The starting design was a 125-residue nanobody directed at the UPF0250 protein COB30_24000 from an Ectothiorhodospiraceae bacterium. Its CDR3 lay along a target helix, while CDR2 and the framework rested against neighbouring strands. All structures and binding effects described here were computed rather than measured.

Target sequence: MSTDDTDNNGKNNGINNGNNGDRATNRNHSDDLESVIKYPCEFPVKAMGKNDAQLEAAVLDIIHRHAPGLKEGAIKTRPSSNGKYLSITITITAQNRAQLDAIYQELTDCERVLMAL

Starting binder sequence: EVQLLESGGGLVQPGGSLRLSCAASGRTSSIKRMGWFRQAPGKGREFVATINRSGTSTYYGDSVKGRFTISRDNSKNTAYLQMNSLRAEDTAVYYCAALAKGRPVTPGGSRGSYWGQGTQVTVSS

Predicted complex (target, then binder):
Amino acid sequence: MSTDDTDNNGKNNGINNGNNGDRATNRNHSDDLESVIKYPCEFPVKAMGKNDAQLEAAVLDIIHRHAPGLKEGAIKTRPSSNGKYLSITITITAQNRAQLDAIYQELTDCERVLMAL
Amino acid sequence: EVQLLESGGGLVQPGGSLRLSCAASGRTSSIKRMGWFRQAPGKGREFVATINRSGTSTYYGDSVKGRFTISRDNSKNTAYLQMNSLRAEDTAVYYCAALAKGRPVTPGGSRGSYWGQGTQVTVSS
């Protein structure tokens, strides 16, 4: 259960527990957490934006350029309840930190992406 | 680096209002969008609202549209979430987020975004 690939568990704790002191020093804590990712790994890359075909195409283009050869079923989309927004999750086999950093930098630069998760 | 500090959470009765603030400091010029997410006990994080740097592009999650308004004051590098007509279902920890260039991916935290520590909002009679 206590996996370091977790959401915000940290050490089965430290999510937002323990005075959040660890959160208050996130940049140092994040550096430590980053050093424990073991590659290759399955990594769900998430982006959100307005629900239109141009968002999906833009996100897919970014992912394909850095992680070609997506498996069947790697792409999942979830529209908001009224369909106005789309969350796109693309699970890749991440090979190293530089690959992930490049993907998220391009997502951040993409004007159609409202948030990357 | 960017640091985000939320404030304004608290206890409020159904139908009431609260205004959350998120003050950004550090390399604030790298921020492209600010937003709010929330997490109720036992649930994943839910999108609440987002706003671009100029304030001309705003979007809201379906459950809060019409009741919440996001705004920002660039002179203070601060985003606000005005929450009206609050309901018990709005009870959650509210997190400020900033989509900013230059943030490395981490296994337990930010992925292209910076996050605040969260502020608790409790709607209860």

Residues are numbered sequentially along each chain, not by an antibody scheme. On the strands, binder Y59 packed against target K50, Y85 and L114, and binder F37, F47 and W115 covered target M48, M115 and L117. Along the helix, binder V105 sat against target L100 and Y104, and binder K101 formed a salt bridge with target D109. Each mutant was built on, and compared with, the best design up to that point, called the template.

K101R/P107E was predicted to leave binding about unchanged. Binder R101 kept the salt bridge to target D109 and added a hydrogen bond to Q105. Binder E107, however, gave up the proline's packing against target L33, V36 and I37, and the shifted pose lost a hydrogen bond from binder R103 to target S30. Gains and losses may have cancelled, and neither swap was retained.

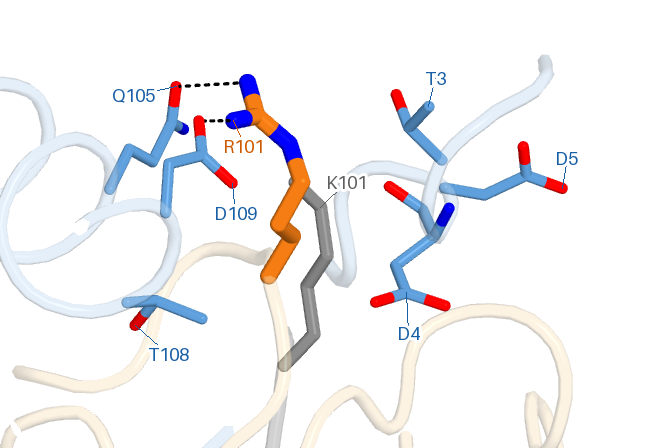
K101R, with the old side chain in gray, the new one in orange and target residues, including Q105, T108 and D109, in blue. The close-ups each come from a single predicted structure, whose polar contacts are dashed; the discussion ignores those that don't recur across predictions.

L99K/K101H/T106D, applied to the same template, yielded a far tighter predicted binder. Binder L99 had packed against target T108 and M115. The lysine still lay against T108 but also hydrogen-bonded to the backbone of target T108, C110 and V113, where the helix ends. Helix ends of this kind expose carbonyl oxygens that suit a lysine's positive tip, which leucine lacks. Binder H101 replaced the salt bridge to target D109 with a hydrogen bond, and position 106 left target S30 for the vicinity of R97 as the pose moved. The lysine offered the most plausible explanation, although no swap was isolated. All three were carried forward.

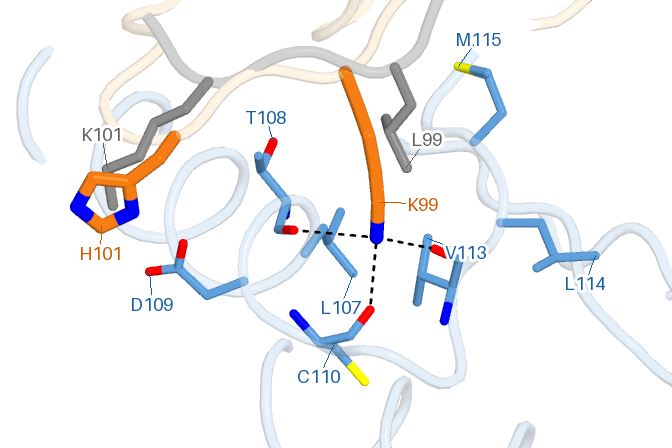
L99K and K101H beside target T108, D109, C110, V113 and M115.

With R103K/R111P, the binder appeared to bind more tightly in the model. Position 103 only grazed target Q105 with either side chain. Binder R111 had lain against target L117, whereas the proline packed against F43 and Y104. A compact, nonpolar ring may suit these aromatics better than a long, charged chain, and could also stiffen CDR3. Although binder F37 lost contact with target L117 in the adjusted pose, the double mutant became the template.

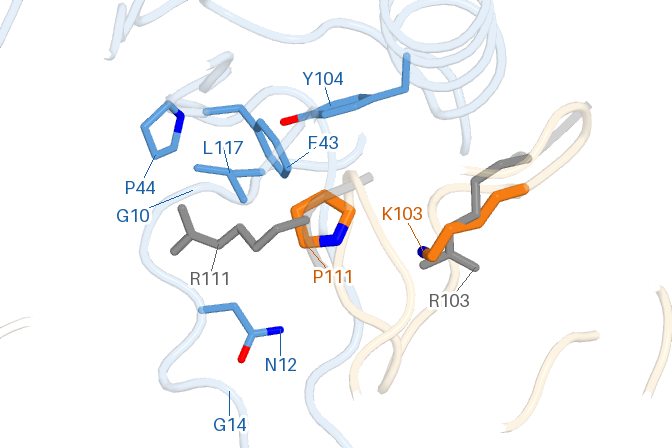
R111P and R103K, with target residues including F43, Y104 and L117.

With Y59D in place, the binder was predicted to fall far short of the template. The CDR2 tyrosine had spanned target K50, Y85 and L114, and the aspartate scarcely reached any of them. The pose shifted, and binder S113 lost its packing on target M115. This single swap suggested that the patch needs a broad surface to pack against, for which a negative charge near target K50 was no substitute.

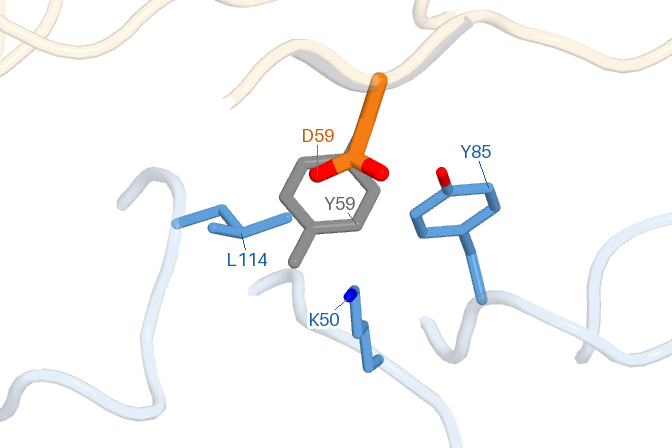
Y59D beside target K50, Y85 and L114, with the old binder laid onto the new pose.

The predicted affinity of A98F/K99Y/V105Y came out far behind that of the template. No reliable pose was obtained, so only the former contacts could be read. Binder K99 had supplied three backbone hydrogen bonds, V105 had fitted against target L100 and Y104, and A98 had just brushed target M115. Three aromatic rings may have crowded the interface while removing the lysine's bonds.

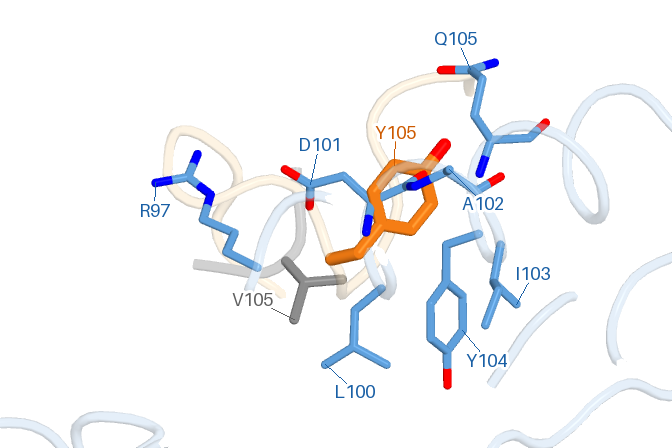
V105Y near target L100, D101 and Y104, with the mutant laid onto the earlier design's pose.

For K32L/G35F/P111V, the computed verdict was a large loss. The mutant could not be placed with confidence. In the template, binder K32 in CDR1 had formed a salt bridge with target D109, which leucine cannot do, and P111 had packed against target F43 and Y104. Binder G35 lay at the edge of target M115, possibly without room for a phenyl ring. Any of the three swaps could have been responsible.

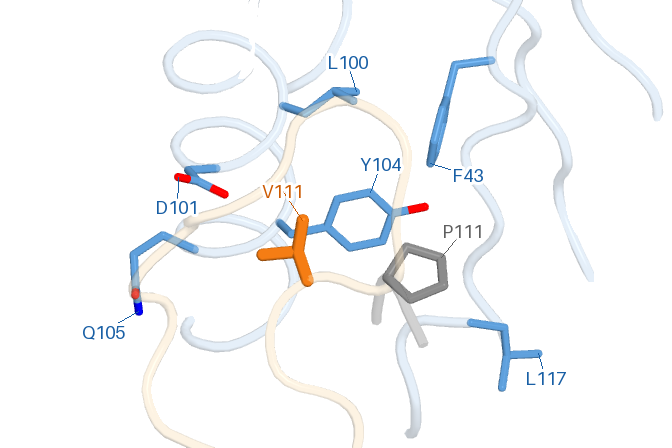
P111V near target F43, Y104 and L117, with the mutant laid onto the earlier design's pose.

Y59R/K99L was predicted to weaken binding severely. It left no dependable model of the complex. The swaps removed both the binder's aromatic cover for target K50, Y85 and L114 and its hydrogen bonds to the helix end. An arginine might also be repelled by target K50. The result was consistent with an important role for binder K99, but did not separate it from Y59.

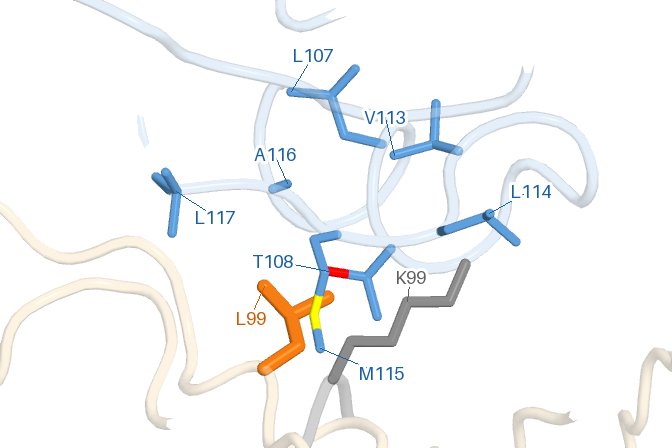
K99L beside target L107, T108, V113 and M115.

R33T/G112S yielded a much looser predicted binder. Its pose was likewise uncertain. Binder R33 had packed on target L114, which a short threonine might not reach. Binder G112 had passed close to target Y104, T108, A116 and L117, where even a small side chain could obstruct the fit or alter the loop's shape.

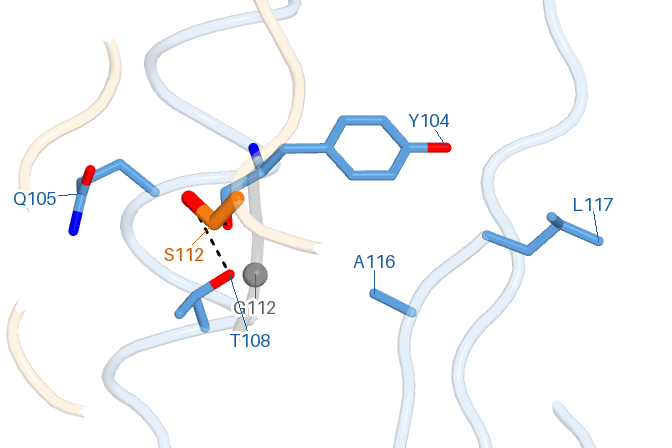
G112S near target Y104, T108, A116 and L117.

With G35F/Y59Q/H101L, the modelled binder appeared to hold the target far less tightly. No convincing pose emerged. Leucine could not reproduce the hydrogen bonds from binder H101 to target Q105 and D109, glutamine lacked the ring of binder Y59, and phenylalanine again added bulk at position 35. Their individual costs remained unresolved.

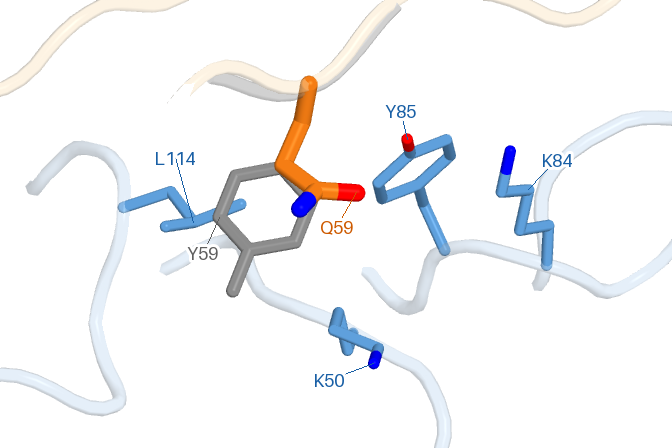
Y59Q near target K50, K84, Y85 and L114, with the mutant laid onto the earlier design's pose.

With T50P/P104A/P111V in place, the binder underperformed the template by a wide predicted margin. It had no well-defined position on the target. Binder T50 and P104 had made only marginal contacts, and only P111 had packed firmly, against target F43 and Y104. Since every swap added or removed a proline, a change in backbone shape was a plausible cause.

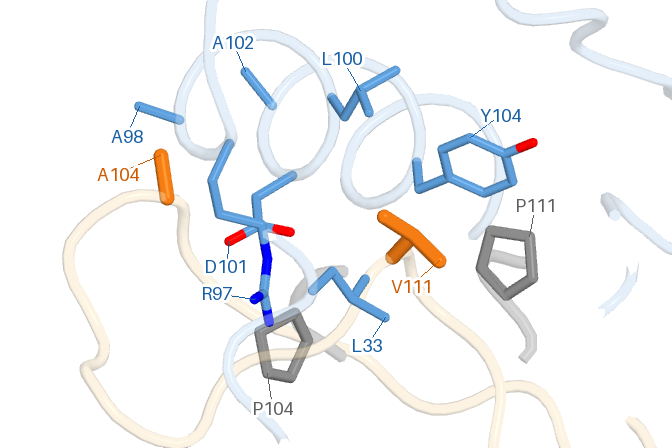
P111V and P104A, with target residues including R97, L100, D101 and Y104.

The predicted affinity of P107D came out ahead of the template's. Binder P107 had packed on target V36, whereas the aspartate made no lasting contact in the shifted pose, so the contacts did not explain the gain. Glutamate here had brought no net benefit alongside K101R on the starting design, which cautioned against crediting negative charge alone. P107D was carried forward.

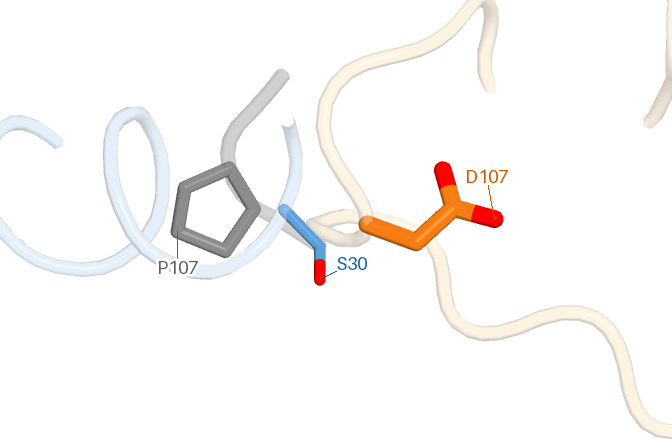
P107D and target S30, with the old binder laid onto the new pose.

For R33S/P104R/V105S, the calculation returned a large loss. Binder S33 all but lost contact with target L114. Binder S105 gave up the valine's packing against target L100, D101 and Y104, along with a backbone hydrogen bond to D101. Binder R104 also brought a positive charge close to target R97. Reduced packing and charge repulsion probably both contributed, and the pose moved.

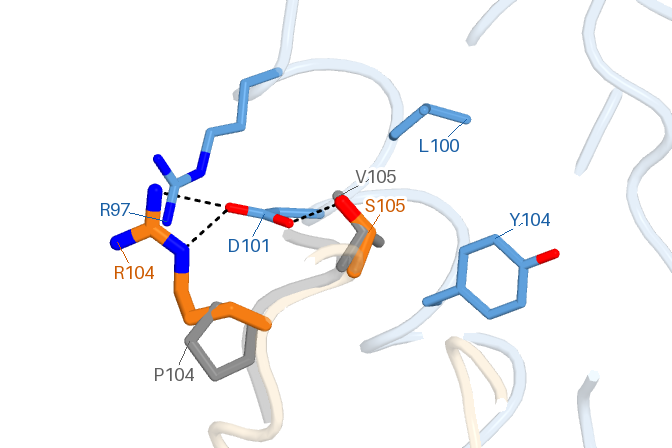
V105S and P104R beside target R97, L100, D101 and Y104.

Y59L/S113R was expected, from the model, to weaken binding greatly. No trustworthy pose was found. Binder S113 had nestled against target M115 and hydrogen-bonded to the backbone of A116, a close approach that arginine may be too large to make. Leucine at binder position 59 kept a hydrophobic side chain but lacked the tyrosine's flat face.

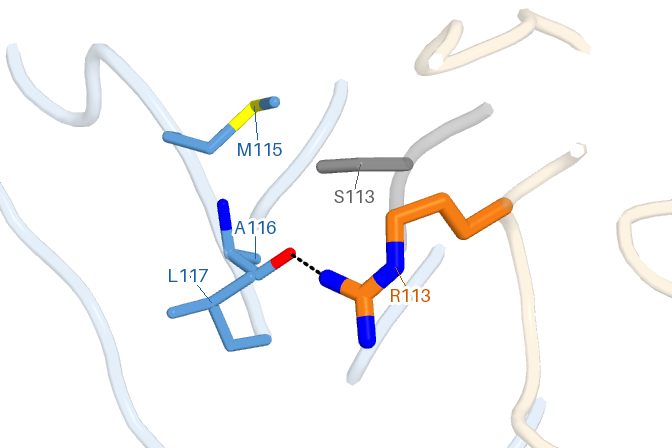
S113R beside target M115, A116 and L117.

D106E/P111L yielded a looser predicted binder. In the template, binder D106 formed a salt bridge with target R97, but the longer glutamate lay against I37 instead. Binder L111 kept only target F43 of the proline's three partners, losing Y104 and L117. Binder F37 regained L117 in the altered pose, apparently without making up the difference. Preserving charge and nonpolar character thus seemed insufficient when the shapes changed.

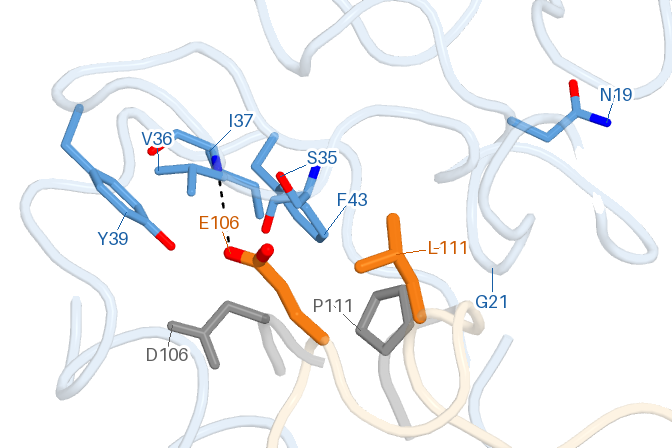
P111L and D106E near target I37, Y39 and F43, with the old binder laid onto the new pose.

With Y59W/G108V, the binder appeared in the model to bind less tightly. Tryptophan retained the packing against target K50, Y85 and L114. Binder G108 had made no stable contact, and the valine only skimmed target I15 and N26. The pose shifted, but the contacts gave no clear cause. Either the larger ring or the loss of a flexible CDR3 glycine could have been at fault.

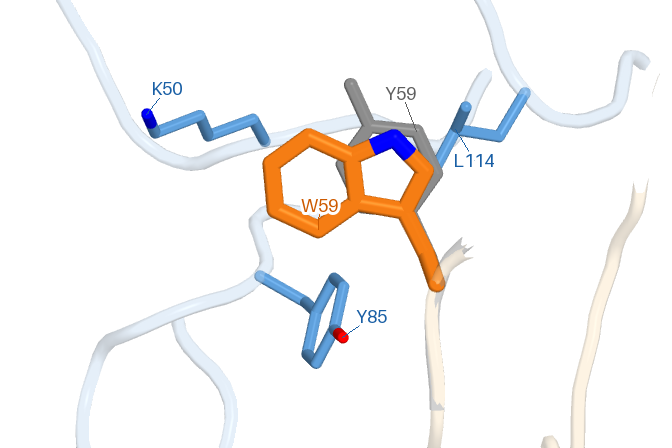
Y59W beside target K50, Y85 and L114, with the old binder laid onto the new pose.

The best design overall therefore carried L99K/K101H/R103K/T106D/P107D/R111P. It was predicted to bind far better than the starting design, with a confidently modelled interface.

Final binder sequence: EVQLLESGGGLVQPGGSLRLSCAASGRTSSIKRMGWFRQAPGKGREFVATINRSGTSTYYGDSVKGRFTISRDNSKNTAYLQMNSLRAEDTAVYYCAAKAHGKPVDDGGSPGSYWGQGTQVTVSS

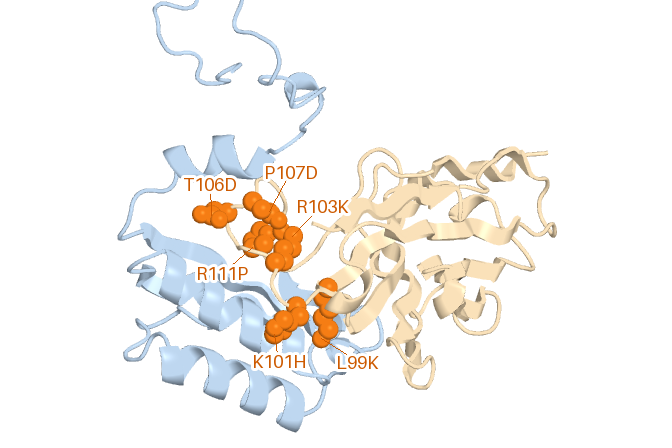
The final complex, with the target in pale blue, the binder in pale orange and the side chains that differ from the start as orange spheres.

Taken together, the predictions favored a binder that gripped both the target's helix and its strands. On the strands, they favored tyrosine at binder position 59 over target K50, Y85 and L114, supported by binder R33 on L114 and framework aromatics over M48, M115 and L117. At the helix end, they favored lysine at position 99 for the backbone of target T108, C110 and V113, with a hydrogen-bonding residue at 101 for Q105 and D109. Along the helix, the preferred binder residues were a compact, nonpolar V105 against target L100 and Y104, P111 against F43, Y104 and L117, and a short, acidic D106 opposite R97. Aspartate was also preferred to proline at position 107, without an evident contact.

The predictions disfavored replacing binder Y59, shrinking R33, adding bulk at binder positions 35, 98, 105, 112 or 113, and placing a positive charge near target R97. Only Y59D and P107D were tested alone, so the other preferences remained inferences from combined swaps and modelled contacts.